A helical minibinder on the surface of a PIN domain

The binder in this study covers two neighboring patches on a PIN domain-containing protein from Candidatus Desantisbacteria. One is a helical face where leucine and methionine side chains lie among polar and charged ones. The other is a short loop flanked by histidines, a tyrosine and lysines. No experiment stands behind what follows: the structures and the effects on binding come from structure prediction and are best read as plausible estimates.

The target sequence, which may be one domain of the full protein: MLVIDTDVLSIHHIFTGDKRYKKNKEFLSMVKTKESYTTIFNLLELCGILATVGDKKQVEELYRMYFASEEIKLLLPSTIDKVSNISWSEISEEMLEIIKRGTRFGDASILWICEEHDVKYFITWNIRHYEGKTSIQCFTPEQFLNNTKGLKR

The starting binder, 89 residues long: GKYTRPYILFTGKMRIKYLGKVDPDDENYDDVMEEAEELMEYAVENYPDDEELLNDLDEALEEVYRENPEKAKKFYDKGKKILDENLPQ

Predicted complex (target, then binder):
């Protein structure tokens, strides 16, 4: 299971003029198969970026696109699917423990979902935000491409 | 398939808007233009009866051309050729 961070998606969808666009596209083309995910918090962050810097009318289209996506699937908190009475205090305490590792709320919310699933790789251009703050193996898109090409096709 | 209808709708329009705003000399222009063309071609080939999707893409092209005809002309001509072969009469 591979999770894709907001910055990768924002270059793909919004900031197509970024100098990393071509490498970002190469990465996304490689991982558009099964087992690629982003979290609901990544999607909401992406929607927020779109609403702030650009075309507010397309925000709902972006949101609906990811709920219909077969290539990059949404990862939800598993507790939403199983138990309707989980307390906010339990959620907030779990997130607080992640924040105490030195993460901001946005990053902590993403890790909170990822760490309850069998996430093998987390892909982000902002690798420093997550290094030393999770046991999940983190790569940039470029690092992942180089590592995977060396191991298989 | 390769692209879902919502992906074509959202991403296709975003690519078309980008091409209307940036200089053709931009580093990523050619790559983005290829992607926009691929999405339009895919829409025509795989959703030929989806008048709403094809009309939304056509309207995005028209909007870009309307804002800056000289900048957008090359991309506009290519996009209209792709779409017009399958747009309803």
């Amino acid at each position: 299971m591979l999770v894709i961070d907001t910055d990768v998606l924002s270059i793909h969808h919004i900031f197509t003029g970024d100098k990393r666009y071509k490498k970002n596209k190469e990465f996304l083309s490689m991982v558009k198969t099964k087992e690629s995910y982003t979290t609901i918090f990544n999607l909401l962050e992406l929607c927020g970026i779109l609403a702030t810097v650009g075309d507010k009318k397309q925000v709902e289209e972006l949101y609906r696109m990811y709920f219909a996506s077969e290539e990059i699937k949404l990862l939800l908190p598993s507790t939403i699917d199983k138990v309707s009475n989980i307390s906010w205090s339990e959620i907030s305490e779990e997130m607080l423990e992640i924040i105490k590792r030195g993460t901001r709320f946005g990053d902590a919310s993403i890790l909170w979902i990822c760490e309850e699933h069998d996430v093998k790789y987390f892909i982000t251009w902002n690798i420093r935000h997550y290094e030393g703050k999770t046991s999940i193996q983190c790569f940039t898109p470029e690092q992942f491409l180089n590592n995977t090409k060396g191991l298989k096709r | 398939g390769k692209y879902t209808r919502p992906y074509i709708l959202f991403t296709g329009k975003m690519r078309i808007k980008y091409l209307g705003k940036v200089d053709p000399d931009d580093e990523n222009y050619d790559d983005v233009m290829e992607e926009a063309e691929e999405l339009m071609e895919y829409a025509v080939e795989n959703y030929p009866d989806d008048e709403e999707l094809l009309n939304d893409l056509d309207e995005a092209l028209e909007e870009v051309y309307r804002e800056n005809p000289e900048k957008a002309k090359k991309f506009y001509d290519k996009g209209k050729k792709i779409l017009d072969e399958n747009l309803p009469q």

The binder's first helix lays Phe10 against the target's His13, Leu50, Gln58, Glu61, Leu62 and Met65, and extends Arg15 toward the target's His12 and Tyr21. Its second helix brings Asn28, Asp31, Val32 and Glu35 to the target's loop and the helix after it. Each step introduces several binder mutations into the baseline, the best design so far, and is judged against it.

The first step makes K2M, M14K and E35P, and the predicted effect is strongly negative. No reliable bound arrangement emerges, so only the old contacts offer clues. The binder's Lys2 only grazed the target and Met14 rested on the target's Gln58, while Glu35 hydrogen-bonded to the target's Tyr21 and formed a salt bridge with its Lys25. Proline can do neither and tends to break a helix, making E35P a likely contributor. The baseline stays.

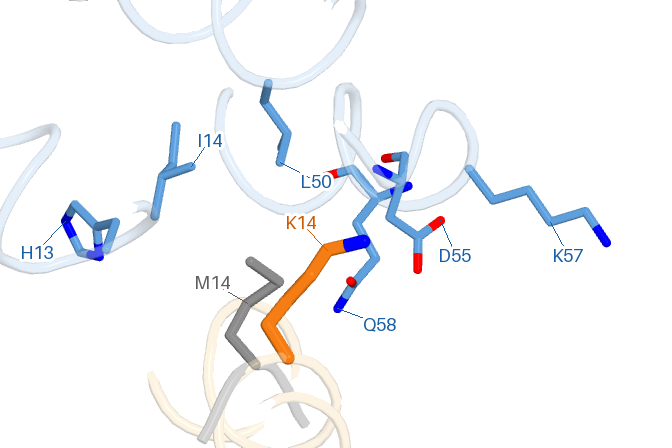
M14K, laid onto the earlier pose near the target's Ile14, Leu50 and Gln58, with the old side chain gray, the new one orange and target residues blue. Throughout, dashed lines are the polar contacts of just the one model drawn; the text counts only contacts that most of the models share.

With K2H, R15Q and D31T, computed binding goes down, and again the binder's placement is uncertain. Its Arg15 hydrogen-bonded to the target's Tyr21 and His12 backbone, a span that the shorter glutamine may not manage. Threonine also lacks the charge that paired the binder's Asp31 with the target's Lys22. None of these mutations is kept.

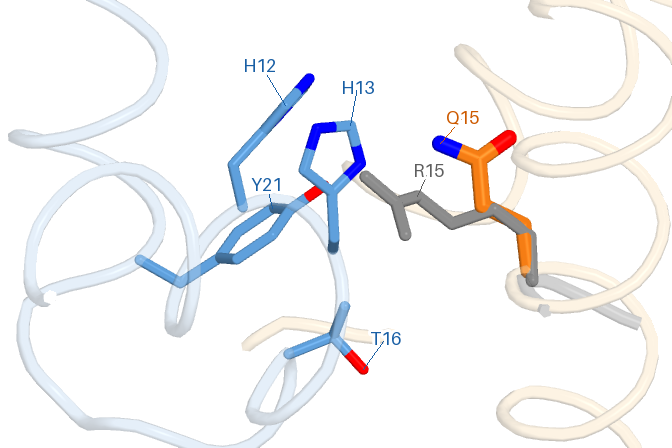
R15Q beside the target's His12, His13, Thr16 and Tyr21.

The third step combines P6E, Y7K and D31L, and the binder is predicted to bind much more tightly. Its Pro6 touched only the target's Met65, whereas Glu6 also reaches Arg64 and Ala68. Binder Lys7 gives up the tyrosine's hydrogen bond to target His12, keeps the contact with Met65 and gains a salt bridge to Glu71. Binder Leu31 trades a salt bridge for nonpolar contact with the target's Tyr21, Lys22 and Lys25, plausibly because lysine stems offer a hydrocarbon surface. The gain belongs to the set, and comes even though binder Lys13 now sits near the like-charged target Lys57. This design becomes the baseline.

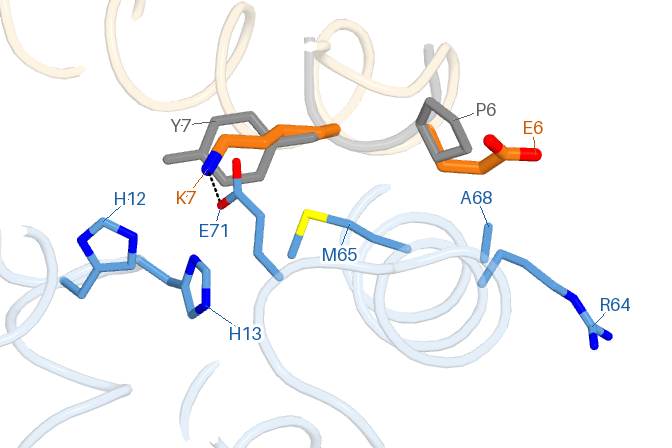
P6E and Y7K with the target's His12, Arg64, Met65, Ala68 and Glu71.

Next come F10Y, R15Y and Y18M, which are computed to be very unfavorable and leave the complex poorly defined. Tyrosine at binder position 10 would bring a hydroxyl toward the target's Leu50 and Leu62, where it may lack room or a partner. The binder also loses Arg15, which in this baseline touches target Thr16 as well, and the Tyr18 ring that lay over the target's Thr16 and Gly17. The baseline is unchanged.

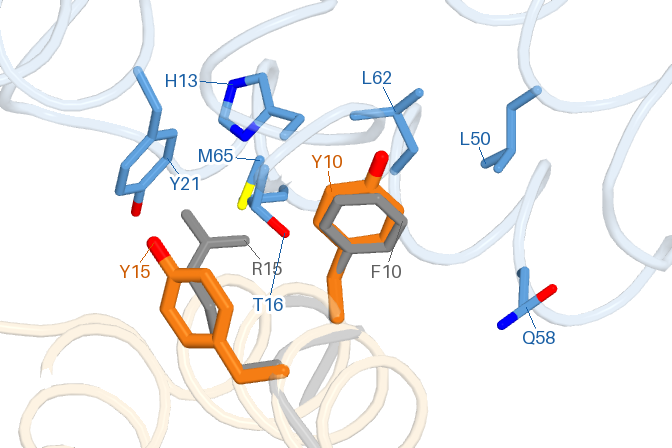
F10Y and R15Y, laid onto the earlier pose among the target's His13, Tyr21, Leu50, Leu62 and Met65.

After Y18R and N28P, the modelled interaction gets far weaker, with no dependable docking. Both old residues addressed the target's loop: binder Tyr18 covered it, and binder Asn28 hydrogen-bonded to the backbone of target Thr16 and Asp18. An amide suits exposed backbone because it can both donate and accept hydrogen bonds, something proline's ring cannot imitate. The pair is discarded.

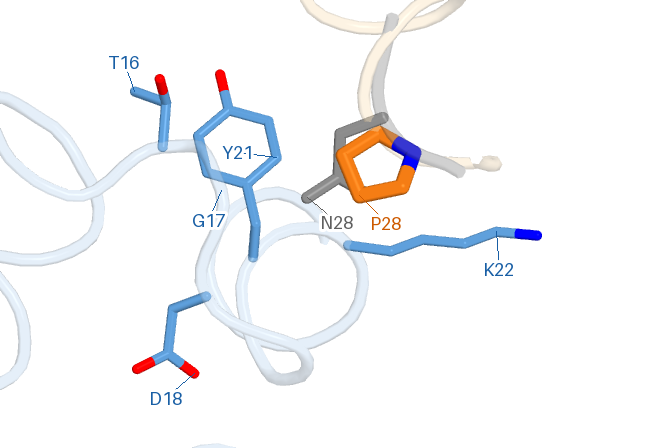
N28P next to the target's Thr16, Gly17, Asp18 and Tyr21.

The sixth step pairs R15H with L31A, and computed binding falls sharply. Binder His15 only brushes the target's His12, Thr16 and Tyr21, without arginine's hydrogen bonds, and Ala31 scarcely reaches the target's Tyr21 and Lys25. The binder's unchanged Glu35 also loses its hold on Tyr21. Shortening two side chains around this target tyrosine appears to loosen the whole patch, and the baseline stands.

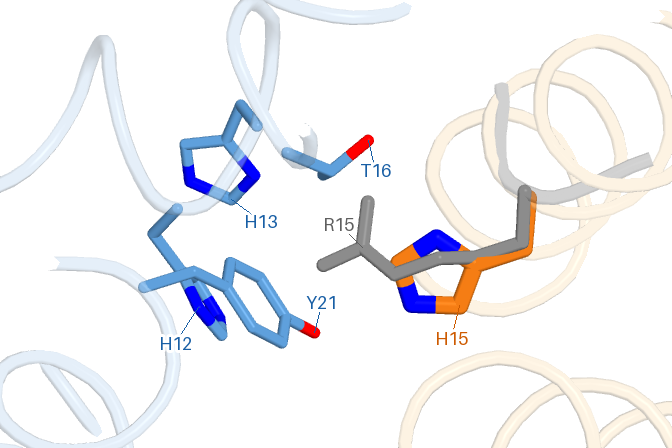
R15H facing the target's His12, Thr16 and Tyr21.

When K7Y accompanies R15H, the binder is predicted to bind more weakly. Its Tyr7 recovers the hydrogen bond to target His12 but forfeits the salt bridge to Glu71, and its Glu6 leaves target Arg64. Binder His15 again makes only glancing contact. The drop is smaller than in the previous step, which hints that L31A added to the cost there, although K7Y clouds the comparison. This variant is also set aside.

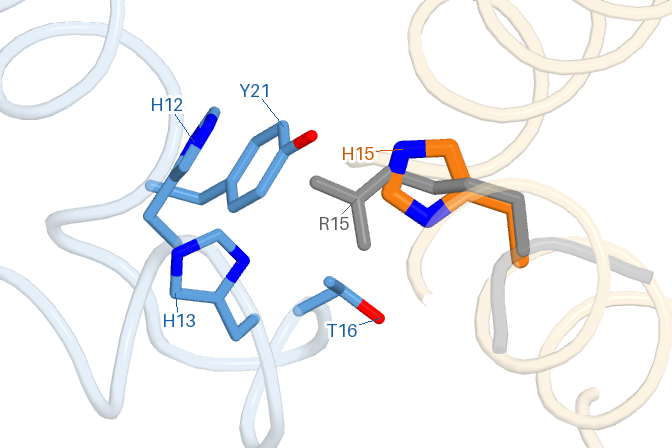
R15H with the target's His12, His13, Thr16 and Tyr21 around it.

For L9M and F10L, the predicted effect is heavily negative, and the binder finds no convincing position. Its Leu9 touched only the target's Glu61, whereas Phe10 stretched from His13 and Leu50 to Met65. Leucine keeps the nonpolar character at position 10 but not the broad, flat ring, so shape probably matters as well as hydrophobicity. Neither mutation is carried forward.

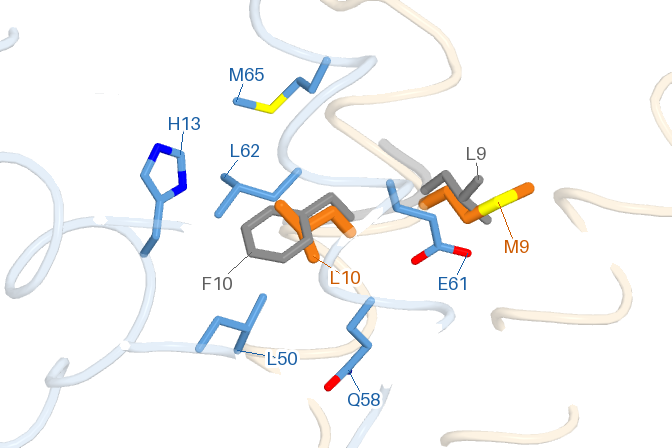
L9M and F10L against the target's His13, Leu50, Glu61, Leu62 and Met65.

The ninth step, K7V with M14Q and L31M, leaves computed binding about level. Binder Val7 stays on target Met65 without the salt bridge to Glu71. Binder Met14, which in this baseline lies against the target's Ile14 and Leu50, gives way to a glutamine that touches His13 and hydrogen-bonds to Thr16 and the Ile14 backbone. Binder Met31 covers the same residues as leucine did. Elsewhere the binder's Glu6 and Glu27 lose contacts, and its Lys13 no longer crowds target Lys57. Gains and losses may cancel, and the baseline is retained.

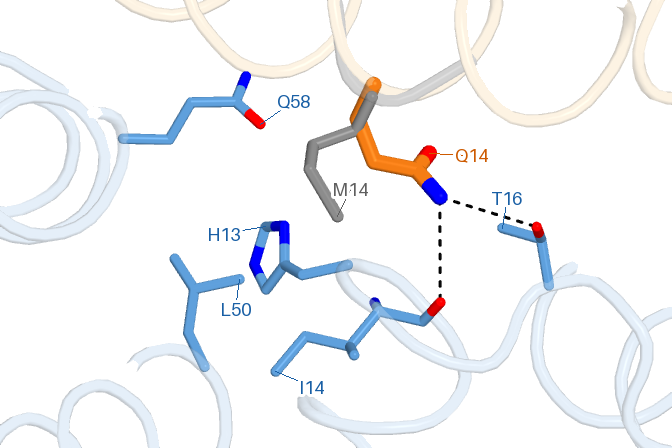
M14Q among the target's His13, Ile14, Thr16 and Leu50.

With K13Y and D56E, the modelled interaction gets stronger. The binder's Lys13 formed a salt bridge with target Glu61 but lay close to Lys57; the neutral Tyr13 rests on target Gln58 instead. In the binder's third helix, Glu56 keeps the aspartate's salt bridge to target Lys57 without its closeness to Glu61. Each mutation thus removes a like-charge pairing, which may explain the gain despite the lost bridge and the loss of binder Glu6's contact with target Arg64. Both enter the baseline.

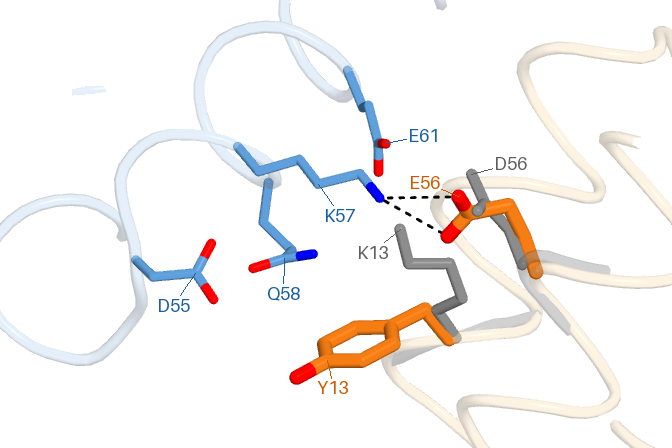
K13Y and D56E near the target's Asp55, Lys57, Gln58 and Glu61.

The combination of L31V, V44A and F75V is computed to be favorable. Binder Val31 still lies against the target's Lys22 and Lys25 but no longer reaches Tyr21, and binder Met14 loses touch with target Ile14. Binder positions 44 and 75 have no lasting contact with the target before or after. The contacts do not explain this result, though a change in the binder's internal packing is possible. All three mutations join the baseline.

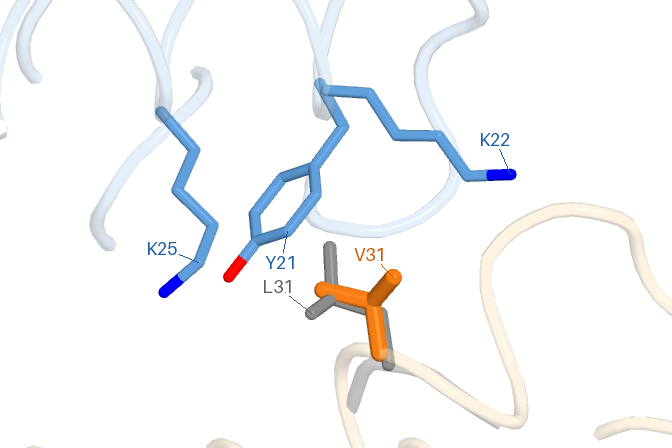
L31V beside the target's Tyr21, Lys22 and Lys25.

The twelfth step introduces L9H, F10Y and E35I, and the design is predicted to bind far more weakly. No trustworthy complex is obtained. Histidine replaces the binder leucine that lay on target Glu61, the extra hydroxyl returns at position 10, and isoleucine cannot reproduce binder Glu35's polar bonds to the target's Tyr21 and Lys25. Both patches are probably disturbed, and the baseline holds.

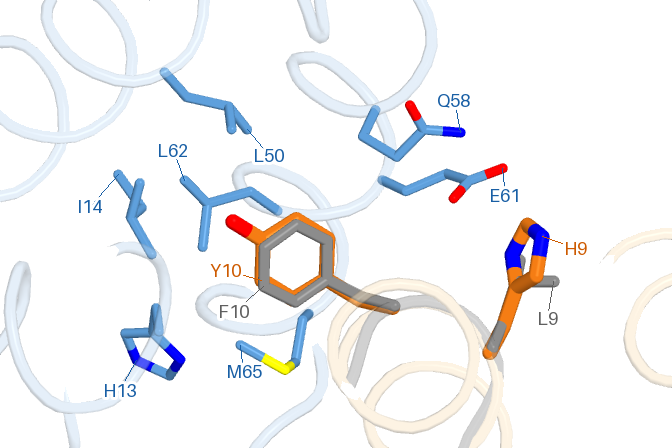
L9H and F10Y, laid onto the earlier pose by the target's Leu50, Gln58, Glu61, Leu62 and Met65.

R15D, Y18F and N28G together send computed binding steeply down, without a well-defined bound state. Aspartate has neither the reach nor the hydrogen-bond donors of binder Arg15, and glycine removes the amide that held the target's loop backbone. Y18F keeps an aromatic ring and looks mild, but its own effect cannot be separated. The mutations are dropped.

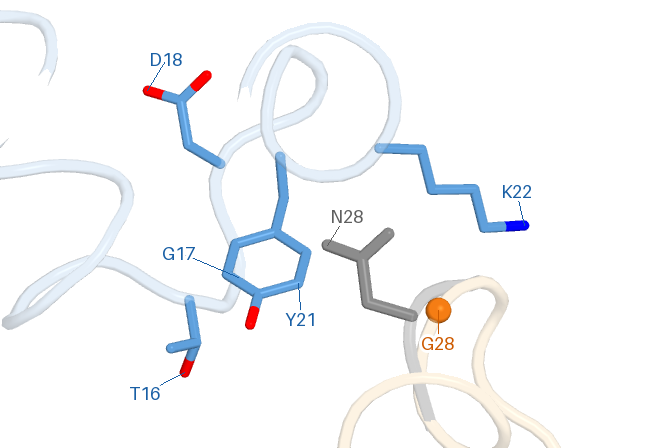
N28G, laid onto the earlier pose at the target's Thr16, Gly17, Asp18 and Tyr21.

The set F10P, E27Q and E35K is computed to be highly unfavorable, and the binder's location is again unresolved. Proline removes the Phe10 ring and may distort the first helix, while Lys35 would offer a positive charge to the target's Lys25. Binder Glu27 bonded to target Lys22 through its backbone, which glutamine shares, so E27Q seems the least likely cause. The baseline remains.

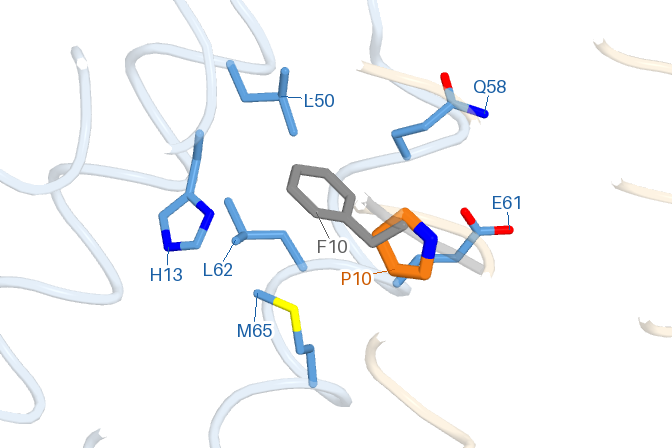
F10P, laid onto the earlier pose opposite the target's His13, Leu50, Leu62 and Met65.

With Y13S and R15K, the modelled interaction gets much weaker. Binder Ser13 only skims the target's Gln58 and Glu61. Binder Lys15 preserves the hydrogen bonds to the target's Tyr21 and His12 backbone but loses the contact with Thr16. Charge and hydrogen bonds at position 15 do not suffice here, perhaps because both new side chains cover less surface. Neither is adopted.

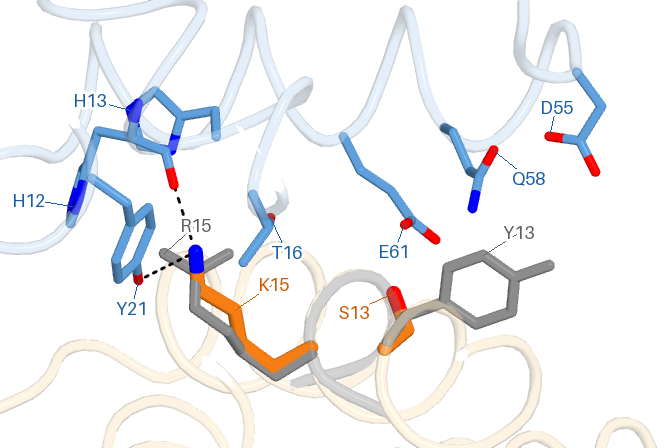
Y13S and R15K with the target's His12, Thr16, Tyr21, Gln58 and Glu61.

The sixteenth step makes E6D, R15E and Y18W, and the predicted effect is negative. The shorter binder Asp6 keeps target Met65 but misses Ala68, while Trp18 covers the target's Thr16 and Gly17 as tyrosine did. Binder Glu15 hardly meets target Tyr21, and binder Glu35 loses its hydrogen bond to Tyr21 and its close fit against Tyr21 and Lys25. The contacts leave it unclear why this costs less than the milder-looking preceding step. The baseline is kept.

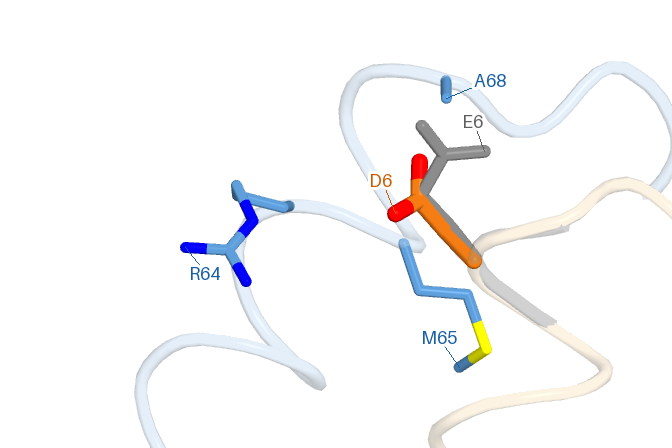
E6D alongside the target's Arg64, Met65 and Ala68.

The best design overall comes from the eleventh step and carries P6E, Y7K, K13Y, D31V, V44A, D56E and F75V. Its interface is modelled with confidence, and it is predicted to bind much more tightly than the starting binder.

Its sequence: GKYTREKILFTGYMRIKYLGKVDPDDENYDVVMEEAEELMEYAAENYPDDEELLNELDEALEEVYRENPEKAKKVYDKGKKILDENLPQ

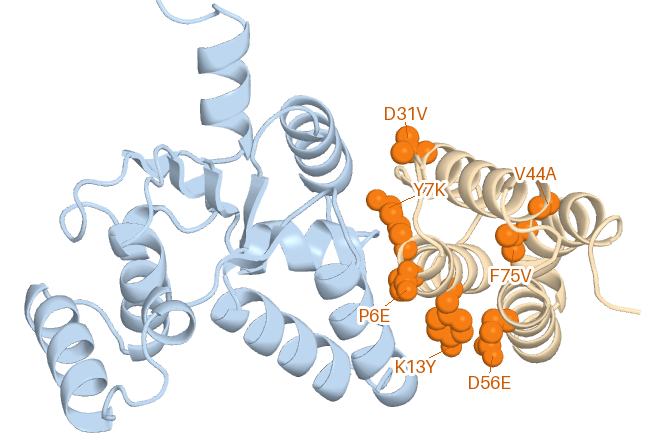
The final complex, with the target pale blue, the binder pale orange and the side chains that differ from the start as orange spheres.

On this target, the predictions favor a binder with phenylalanine at position 10, spread over the target's Leu50, Leu62 and Met65, and arginine at 15, reaching the target's His12 backbone, Thr16 and Tyr21. They favor an amide at 28 for the target's loop backbone, with an aromatic ring at 18 covering the loop, and glutamate at 35 for the target's Tyr21 and Lys25. Every variant altering binder position 10, 15, 18, 28 or 35 is computed to be unfavorable, though always alongside other mutations, so the individual assignments remain inferences.

Around that core, the predictions favor a medium-sized nonpolar side chain at binder position 31 against the target's lysine stems, tyrosine at 13 against target Gln58, and glutamate at 6 with lysine at 7 near target Met65. Binder positions 7 and 14 seem to allow some variety. The predictions argue against prolines replacing the core helical residues, against small side chains such as Ser13 or Ala31 that fall short of the surface, and against like charges near the target's Lys25, Lys57 and Glu61.